Engineer: The target is a DUF1330 domain-containing protein from Streptomyces: MFYALNMFDVVDLEKYLAYFRRLPEVAPRYGGRMAAFGRFRDNVAGDLAPRQVLFLVEWDSEEAFNRFRDDPELADLHPLRESGTASYVWQTFDGSDMSDPTDVSLEDVLAVLKP

The starting design is a 94-residue minibinder: MSLEARRLAQYVGFLALLMSIYAQQQSSEDEELAINVEVVDEDDEDVDYEDDFEIYEDEDGNKVYILRERAFGKIVVIRVKPANEDDEGYVRFR

Backbone model:
């Protein structure tokens, strides 16, 4: 499992929507799917400036994410995302799918250590 | 719930969240807003709808935000406006 964390402020919703409305068709072709979303609530601790939006995407692999990010057929999308948002954070993590913890083994947990 | 129903719910939920955040940015700090979400079958619409996002002023001078999106065989319509009396189907938010 590979996670891409997106946190950002919305500055031009129409431009961001031009990007986002293509994702339901496009992201699954590259092995991507929405894992979670949220709205900023409060900064409980730490010095990081908050962002308004949490948008977490899970990808089948790092290679899958890189194909989405770098595909020339999608090159027109990224400027829309960038111009529609501000303070954009796009960070990636090796992870494990814990959505059904009843069958999680120690091996599954340690898999996040083997990129 | 079916996979398609869950994907639709996630999609609609995220659109509603974006709409609420954006409308709140454009509103005064003291203004309470209300949001309504309607999901209708695409086959039931007699319109060559394009996905669109509109901001207009109603009869009372209030800013109203409307988002129309086609997804998963449905048309999703999300409206945000200033809260007032009990508007049917609206949920208030700060």

Where do they meet?

Analyst: The binder's first helix lies across target helices and strands, covering hydrophobic residues such as L13, F20, M34 and F37. Its second and third strands meet the target helix bearing L17 and R21. All structures and effects on binding here are computed, not measured.

Engineer: What does R7Q/E69M do? Binder R7, in helix 1, has no stable contact, while E69, in strand 3, forms a salt bridge with target R21.

Analyst: Predicted affinity rises, so this candidate becomes the template, the design that further mutations build on. M69 rests against target R21 and P24, and Q7 grazes R33. Nonpolar packing may outweigh the lost bridge, but neither mutation can be credited alone.

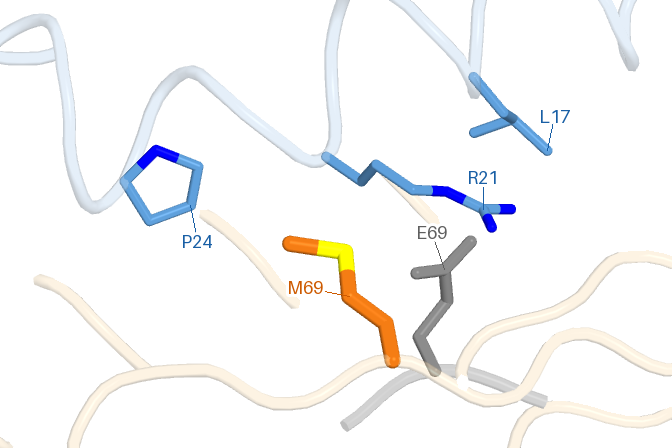
E69M beside target L17, R21 and P24, with the old side chain gray, the new one orange and target residues blue. Each close-up shows one of several predicted models, with close polar atoms joined by dashes; the text goes by what most predictions agree on, which may be fewer bonds.

Engineer: And Q25R? This helix glutamine hydrogen-bonds to target Q52 and the backbone of V10.

Analyst: It scores below the template. Arginine keeps the backbone bond but loses Q52, suggesting that the shorter, neutral amide fits better between the two partners.

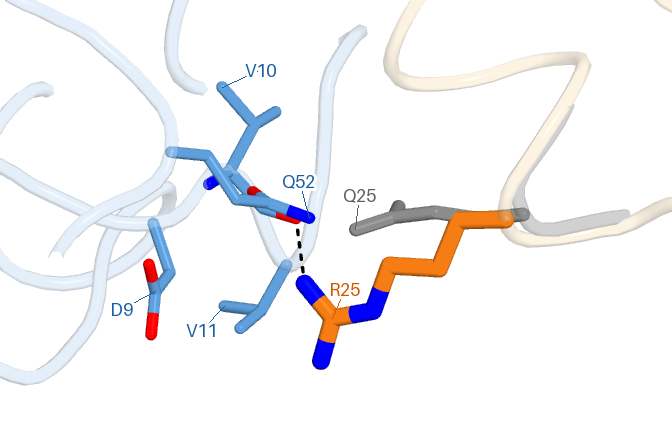
Q25R with target D9, V10, V11 and Q52.

Engineer: What about F14W/F72M? Binder F14, on the helix, sits among target F20, M34, F37, V53 and F55, and F72, in a loop, touches target P24.

Analyst: Predicted affinity falls sharply. W14 meets target A35 and A36 instead of V53 and F55, and M72 has no lasting contact. The larger ring may fit the pocket poorly, though losing P24 could also matter.

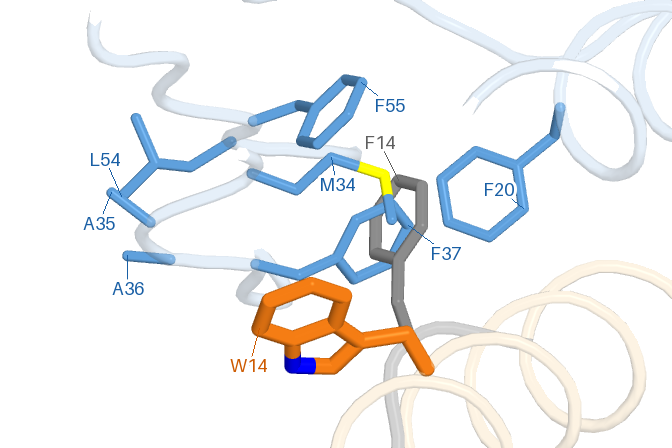
F14W amid target F20, M34, A35, A36, F37, L54 and F55.

Engineer: How does L67E fare? That strand 3 leucine only brushes target L17 and R21.

Analyst: It scores above the template and replaces it. E67 lies against target L17 and forms a salt bridge with R21, so charge pairing probably helps. Elsewhere, binder Q7 and Y11 gain hydrogen bonds to the target backbone at M34 and L23, while binder Q10 and D51 each lose one.

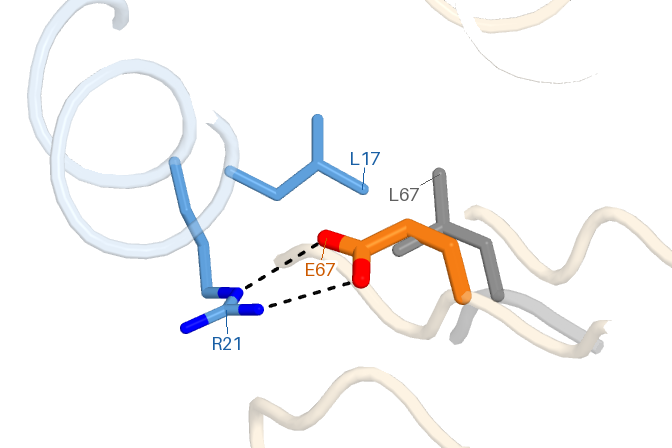
L67E with target L17 and R21.

Engineer: What happens with L15E, where the helix leucine contacts target L17 and F20?

Analyst: Predicted affinity is essentially unchanged, and the template stays. Glutamate keeps both contacts, perhaps through the nonpolar stem of its side chain.

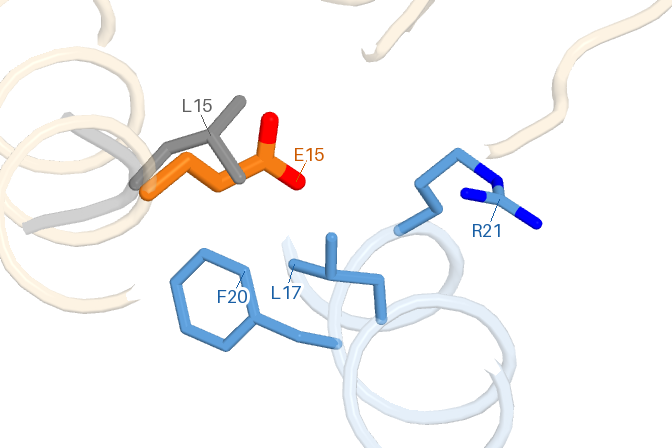
L15E near target L17, F20 and R21.

Engineer: And V12I/E67L? Binder V12, in the helix, has no regular partner, while E67 touches target L17 and pairs with R21.

Analyst: This candidate is expected to reduce affinity. I12 stays out of contact, and L67 keeps target L17 but cannot form the salt bridge. Since L67E helps on its own, its reversal is the likely cause.

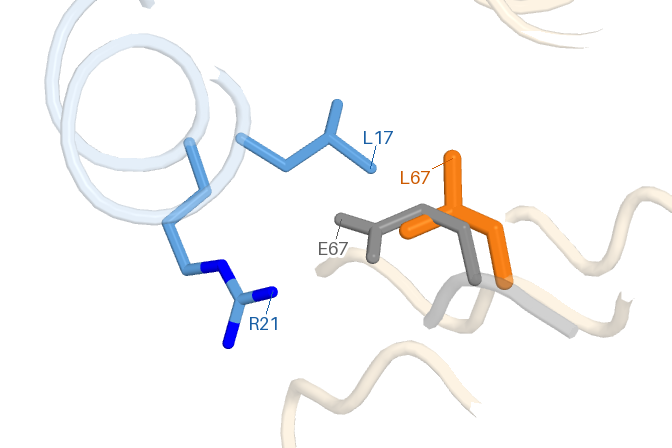
E67L beside target L17 and R21.

Engineer: What does Q10L do? The helix glutamine rests on target M34.

Analyst: Predicted affinity rises, and L10 joins the template. Leucine reaches both target M34 and F37, a hydrophobic patch that plausibly suits it better than an amide. Binder R6 also gains a hydrogen bond to the backbone of target A35, and binder F14 reaches target F8.

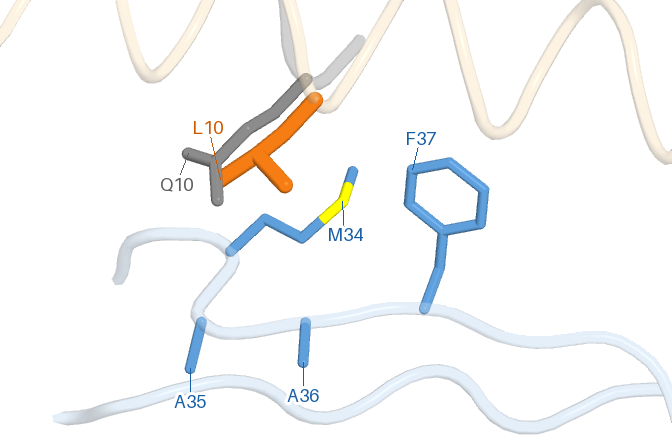
Q10L with target M34, A35, A36 and F37.

Engineer: What about F14W alone? The phenylalanine now contacts target F8, F20, M34, F37, V53 and F55.

Analyst: It scores below the template. Tryptophan keeps those partners, adds target L54 and hydrogen-bonds to Y16, but binder Q25 loses its bond to target V10. The extra bulk may shift how the helix sits, so more contacts need not mean a better fit.

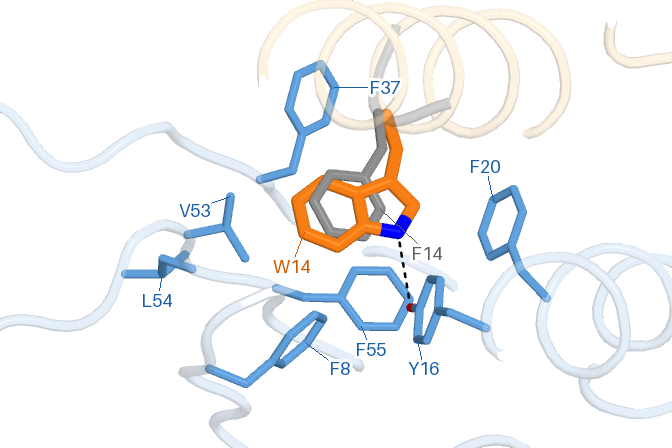
F14W among target F8, Y16, F20, F37, V53, L54 and F55.

Engineer: And R68Y, at a strand 3 residue that just skims target R21?

Analyst: It scores level with the template and is not kept. Tyrosine also only skims R21, so this position seems peripheral.

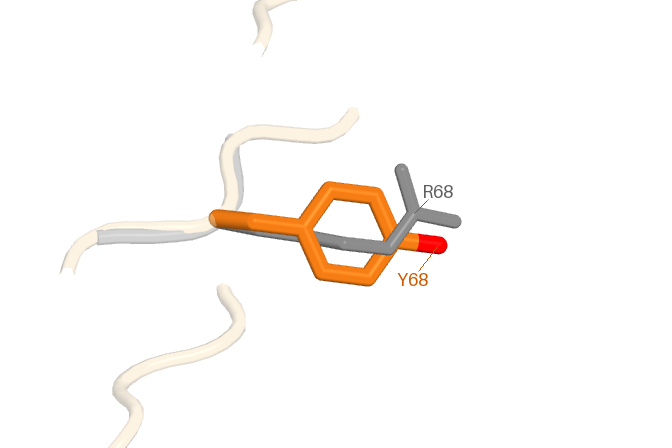
R68Y, with no target residue near enough to draw.

Engineer: How does L17A/D52N compare? The binder's own L17, in the helix, covers target F37, G38 and R39, and its D52, in strand 2, grazes target R21.

Analyst: Predicted affinity hardly moves, so the template stands. A17 retains only a faint touch on target F37, and N52 still grazes R21. The contacts don't explain why so much packing can go.

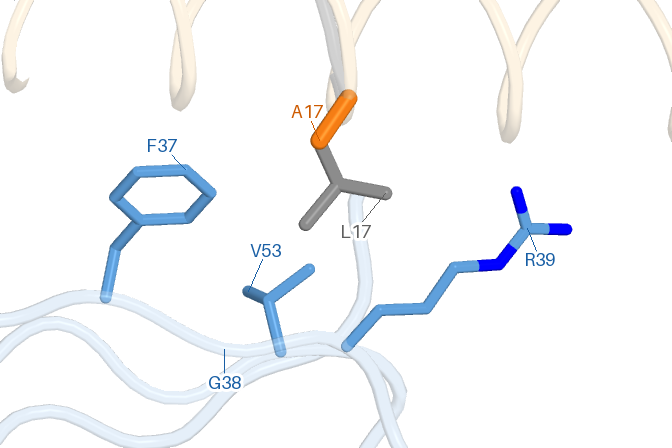
Binder L17A with target F37, G38, R39 and V53.

Engineer: What of D51E? This loop aspartate leans on target R21.

Analyst: No real change in affinity is expected, and D51 stays. Glutamate preserves the contact and the charge, which probably makes the two interchangeable.

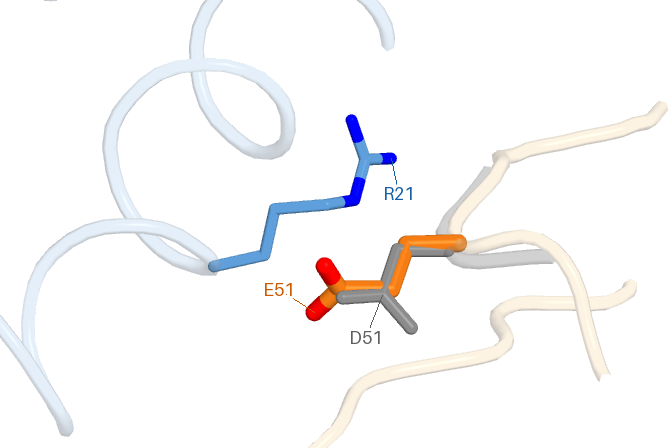
D51E next to target R21.

Engineer: And L10H/F53V? Binder L10 covers target M34 and F37, while F53, in strand 2, lies against target L13, E14 and L17.

Analyst: Predicted affinity falls. H10 loses F37, V53 only brushes target E14, L17 and R21, and binder D52 comes close to the like-charged E14. Both mutations thin the hydrophobic packing, so either could be responsible.

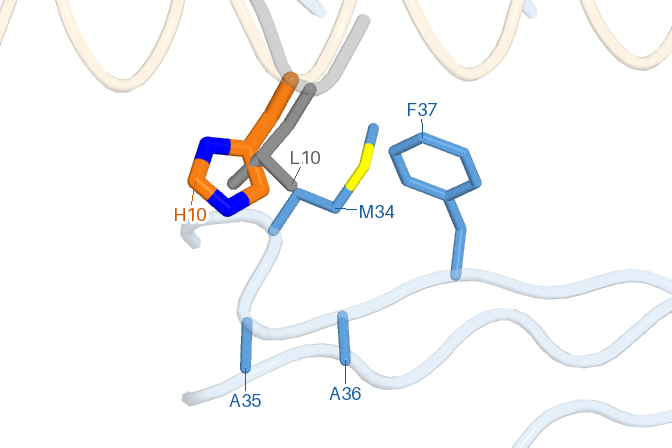
L10H beside target M34, A35, A36 and F37.

Engineer: What does Q7H/L15N do? Binder Q7 touches target R33 and bonds to the M34 backbone, and binder L15 contacts target L17 and F20.

Analyst: It scores far below the template. H7 keeps R33 without the backbone bond, and N15 keeps only F20. Binder R6 and Y11 lose their bonds to the target backbone too. The helix may be less well seated, though the two mutations' effects can't be separated.

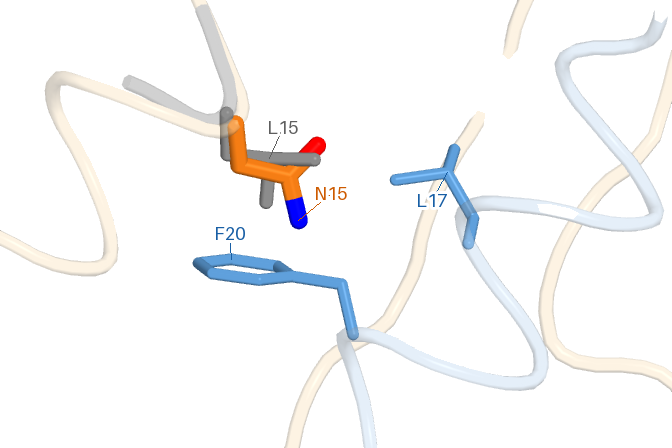
L15N with target L17 and F20.

Engineer: How about R68H, given that arginine's light touch on target R21?

Analyst: Predicted affinity holds steady, and the template is retained. Histidine makes the same marginal contact as arginine and tyrosine, which may be why all three fare alike.

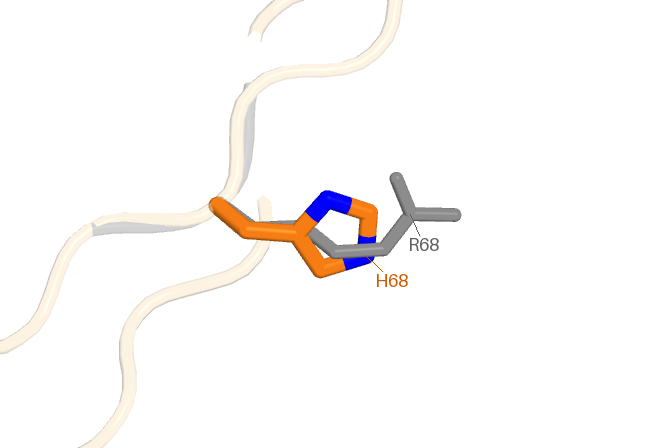
R68H, with no target residue within drawing range.

Engineer: And R6I? This helix arginine hydrogen-bonds to the backbone of target A35.

Analyst: The candidate scores about even with the template, which keeps R6. Isoleucine has no persistent target contact, so that hydrogen bond apparently adds little.

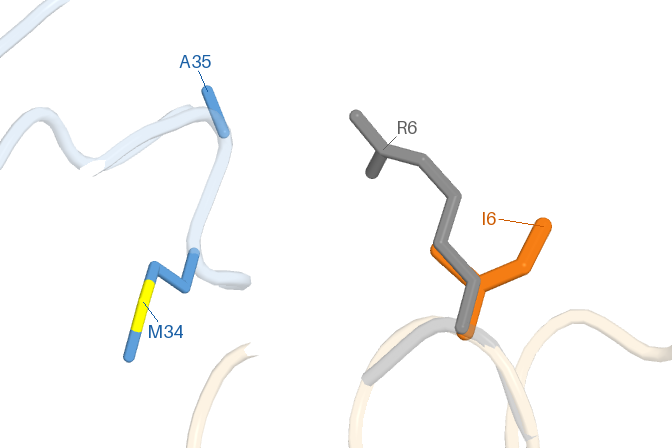
R6I near target M34 and A35.

Engineer: What about F14Y/R70S? Binder F14 fills its hydrophobic pocket, and R70, in strand 3, lightly touches target R21 and P24.

Analyst: The pair is expected to reduce affinity. Y14 hydrogen-bonds to target Y16 but loses F8, S70 is out of contact, and binder R6 and Y11 lose their bonds to the target backbone. As with tryptophan, the pocket may disfavor a larger, more polar ring, but R70S could contribute.

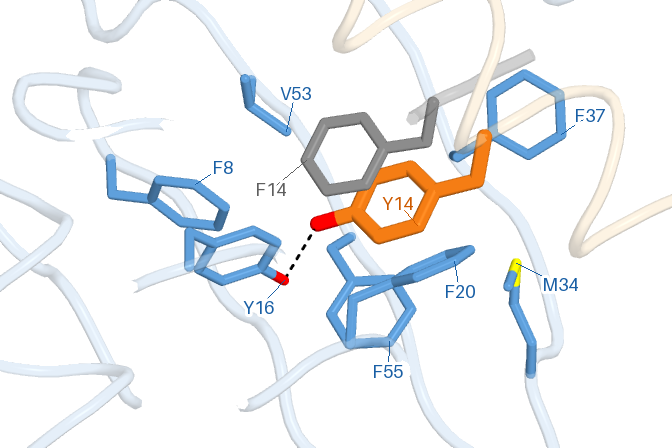
F14Y amid target F8, Y16, F20, M34, F37, V53 and F55.

Engineer: How does I21V/Y22F fare? On the binder helix, I21 meets target R39, and Y22 meets target V10 and L13.

Analyst: Predicted affinity is much the same, and neither mutation is adopted. V21 touches target R39 and Q52, while F22 keeps only L13. These conservative trims seem to preserve enough packing.

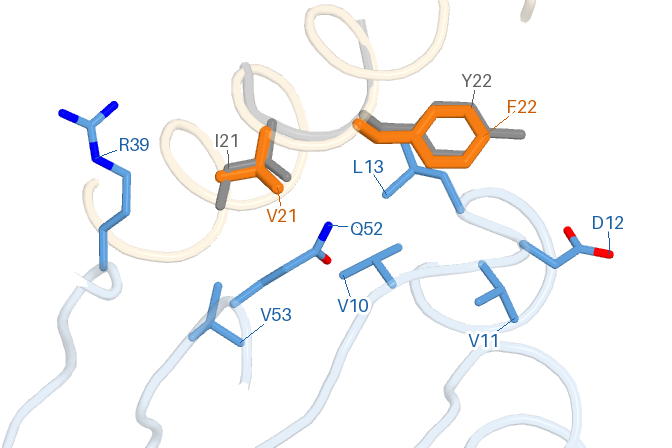
I21V/Y22F with target V10, V11, D12, L13, R39, Q52 and V53.

Engineer: And L15R/Y22F? Binder L15 rests on target L17 and F20, and Y22 on target V10 and L13.

Analyst: Predicted affinity falls steeply. R15 loses target L17, F22 loses V10, and binder F14 and M69 lose target F8 and F20 respectively. Because Y22F is tolerated alongside I21V, L15R is the likelier cause, perhaps by putting a long, positive side chain on a hydrophobic patch near target R21.

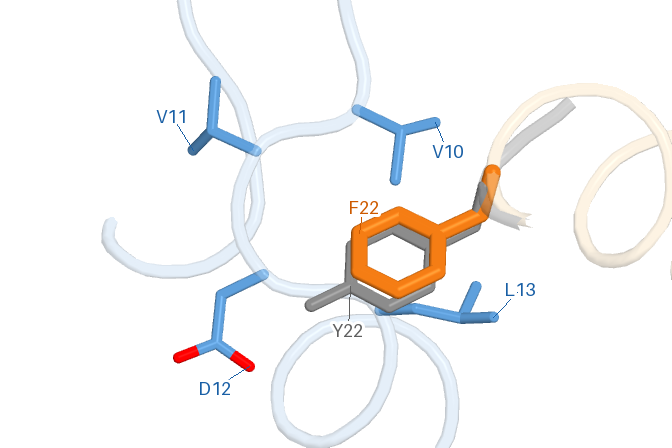
Y22F beside target V10, V11, D12 and L13.

Engineer: Which design is best overall?

Analyst: The template carrying R7Q/Q10L/L67E/E69M scores far above the start, and its interface is predicted with confidence. Its sequence is: MSLEARQLALYVGFLALLMSIYAQQQSSEDEELAINVEVVDEDDEDVDYEDDFEIYEDEDGNKVYIERMRAFGKIVVIRVKPANEDDEGYVRFR

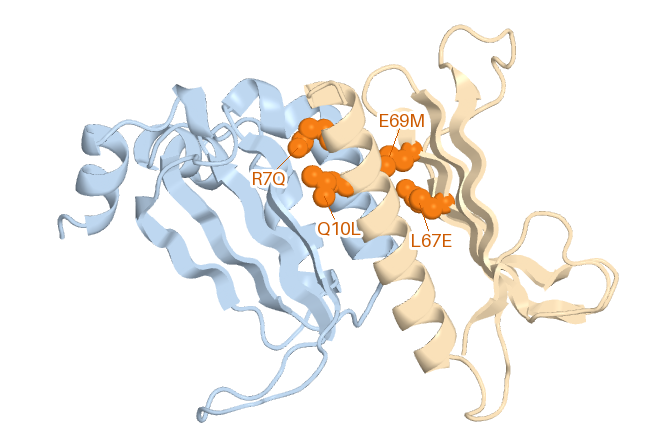
The whole final complex, with the target pale blue, the binder pale orange and side chains that differ from the start as orange spheres.

Engineer: So what does this target want from a binder?

Analyst: The predictions favor a helix with phenylalanine at position 14, in the pocket lined by target F8, F20, M34, F37, V53 and F55, and leucine at 10, covering M34 and F37. From the sheet, they favor glutamate at 67 to pair with target R21. Binder Q7 and M69 are favored as a pair, one bonding to the backbone of target M34 and the other lying against F20 and R21. Binder position 15 appears to need a side chain that meets both target L17 and F20, as leucine and glutamate do.

The changes tried at binder positions 6, 17, 21, 51, 52 and 68 leave predicted affinity about level. The predictions argue against tryptophan at 14, arginine at 25 and losing the salt bridge at 67. With less certainty, because the evidence comes from paired mutations, they also disfavor tyrosine at 14, asparagine or arginine at 15, histidine at 7 or 10, and removing the aromatic rings at 53 or 72.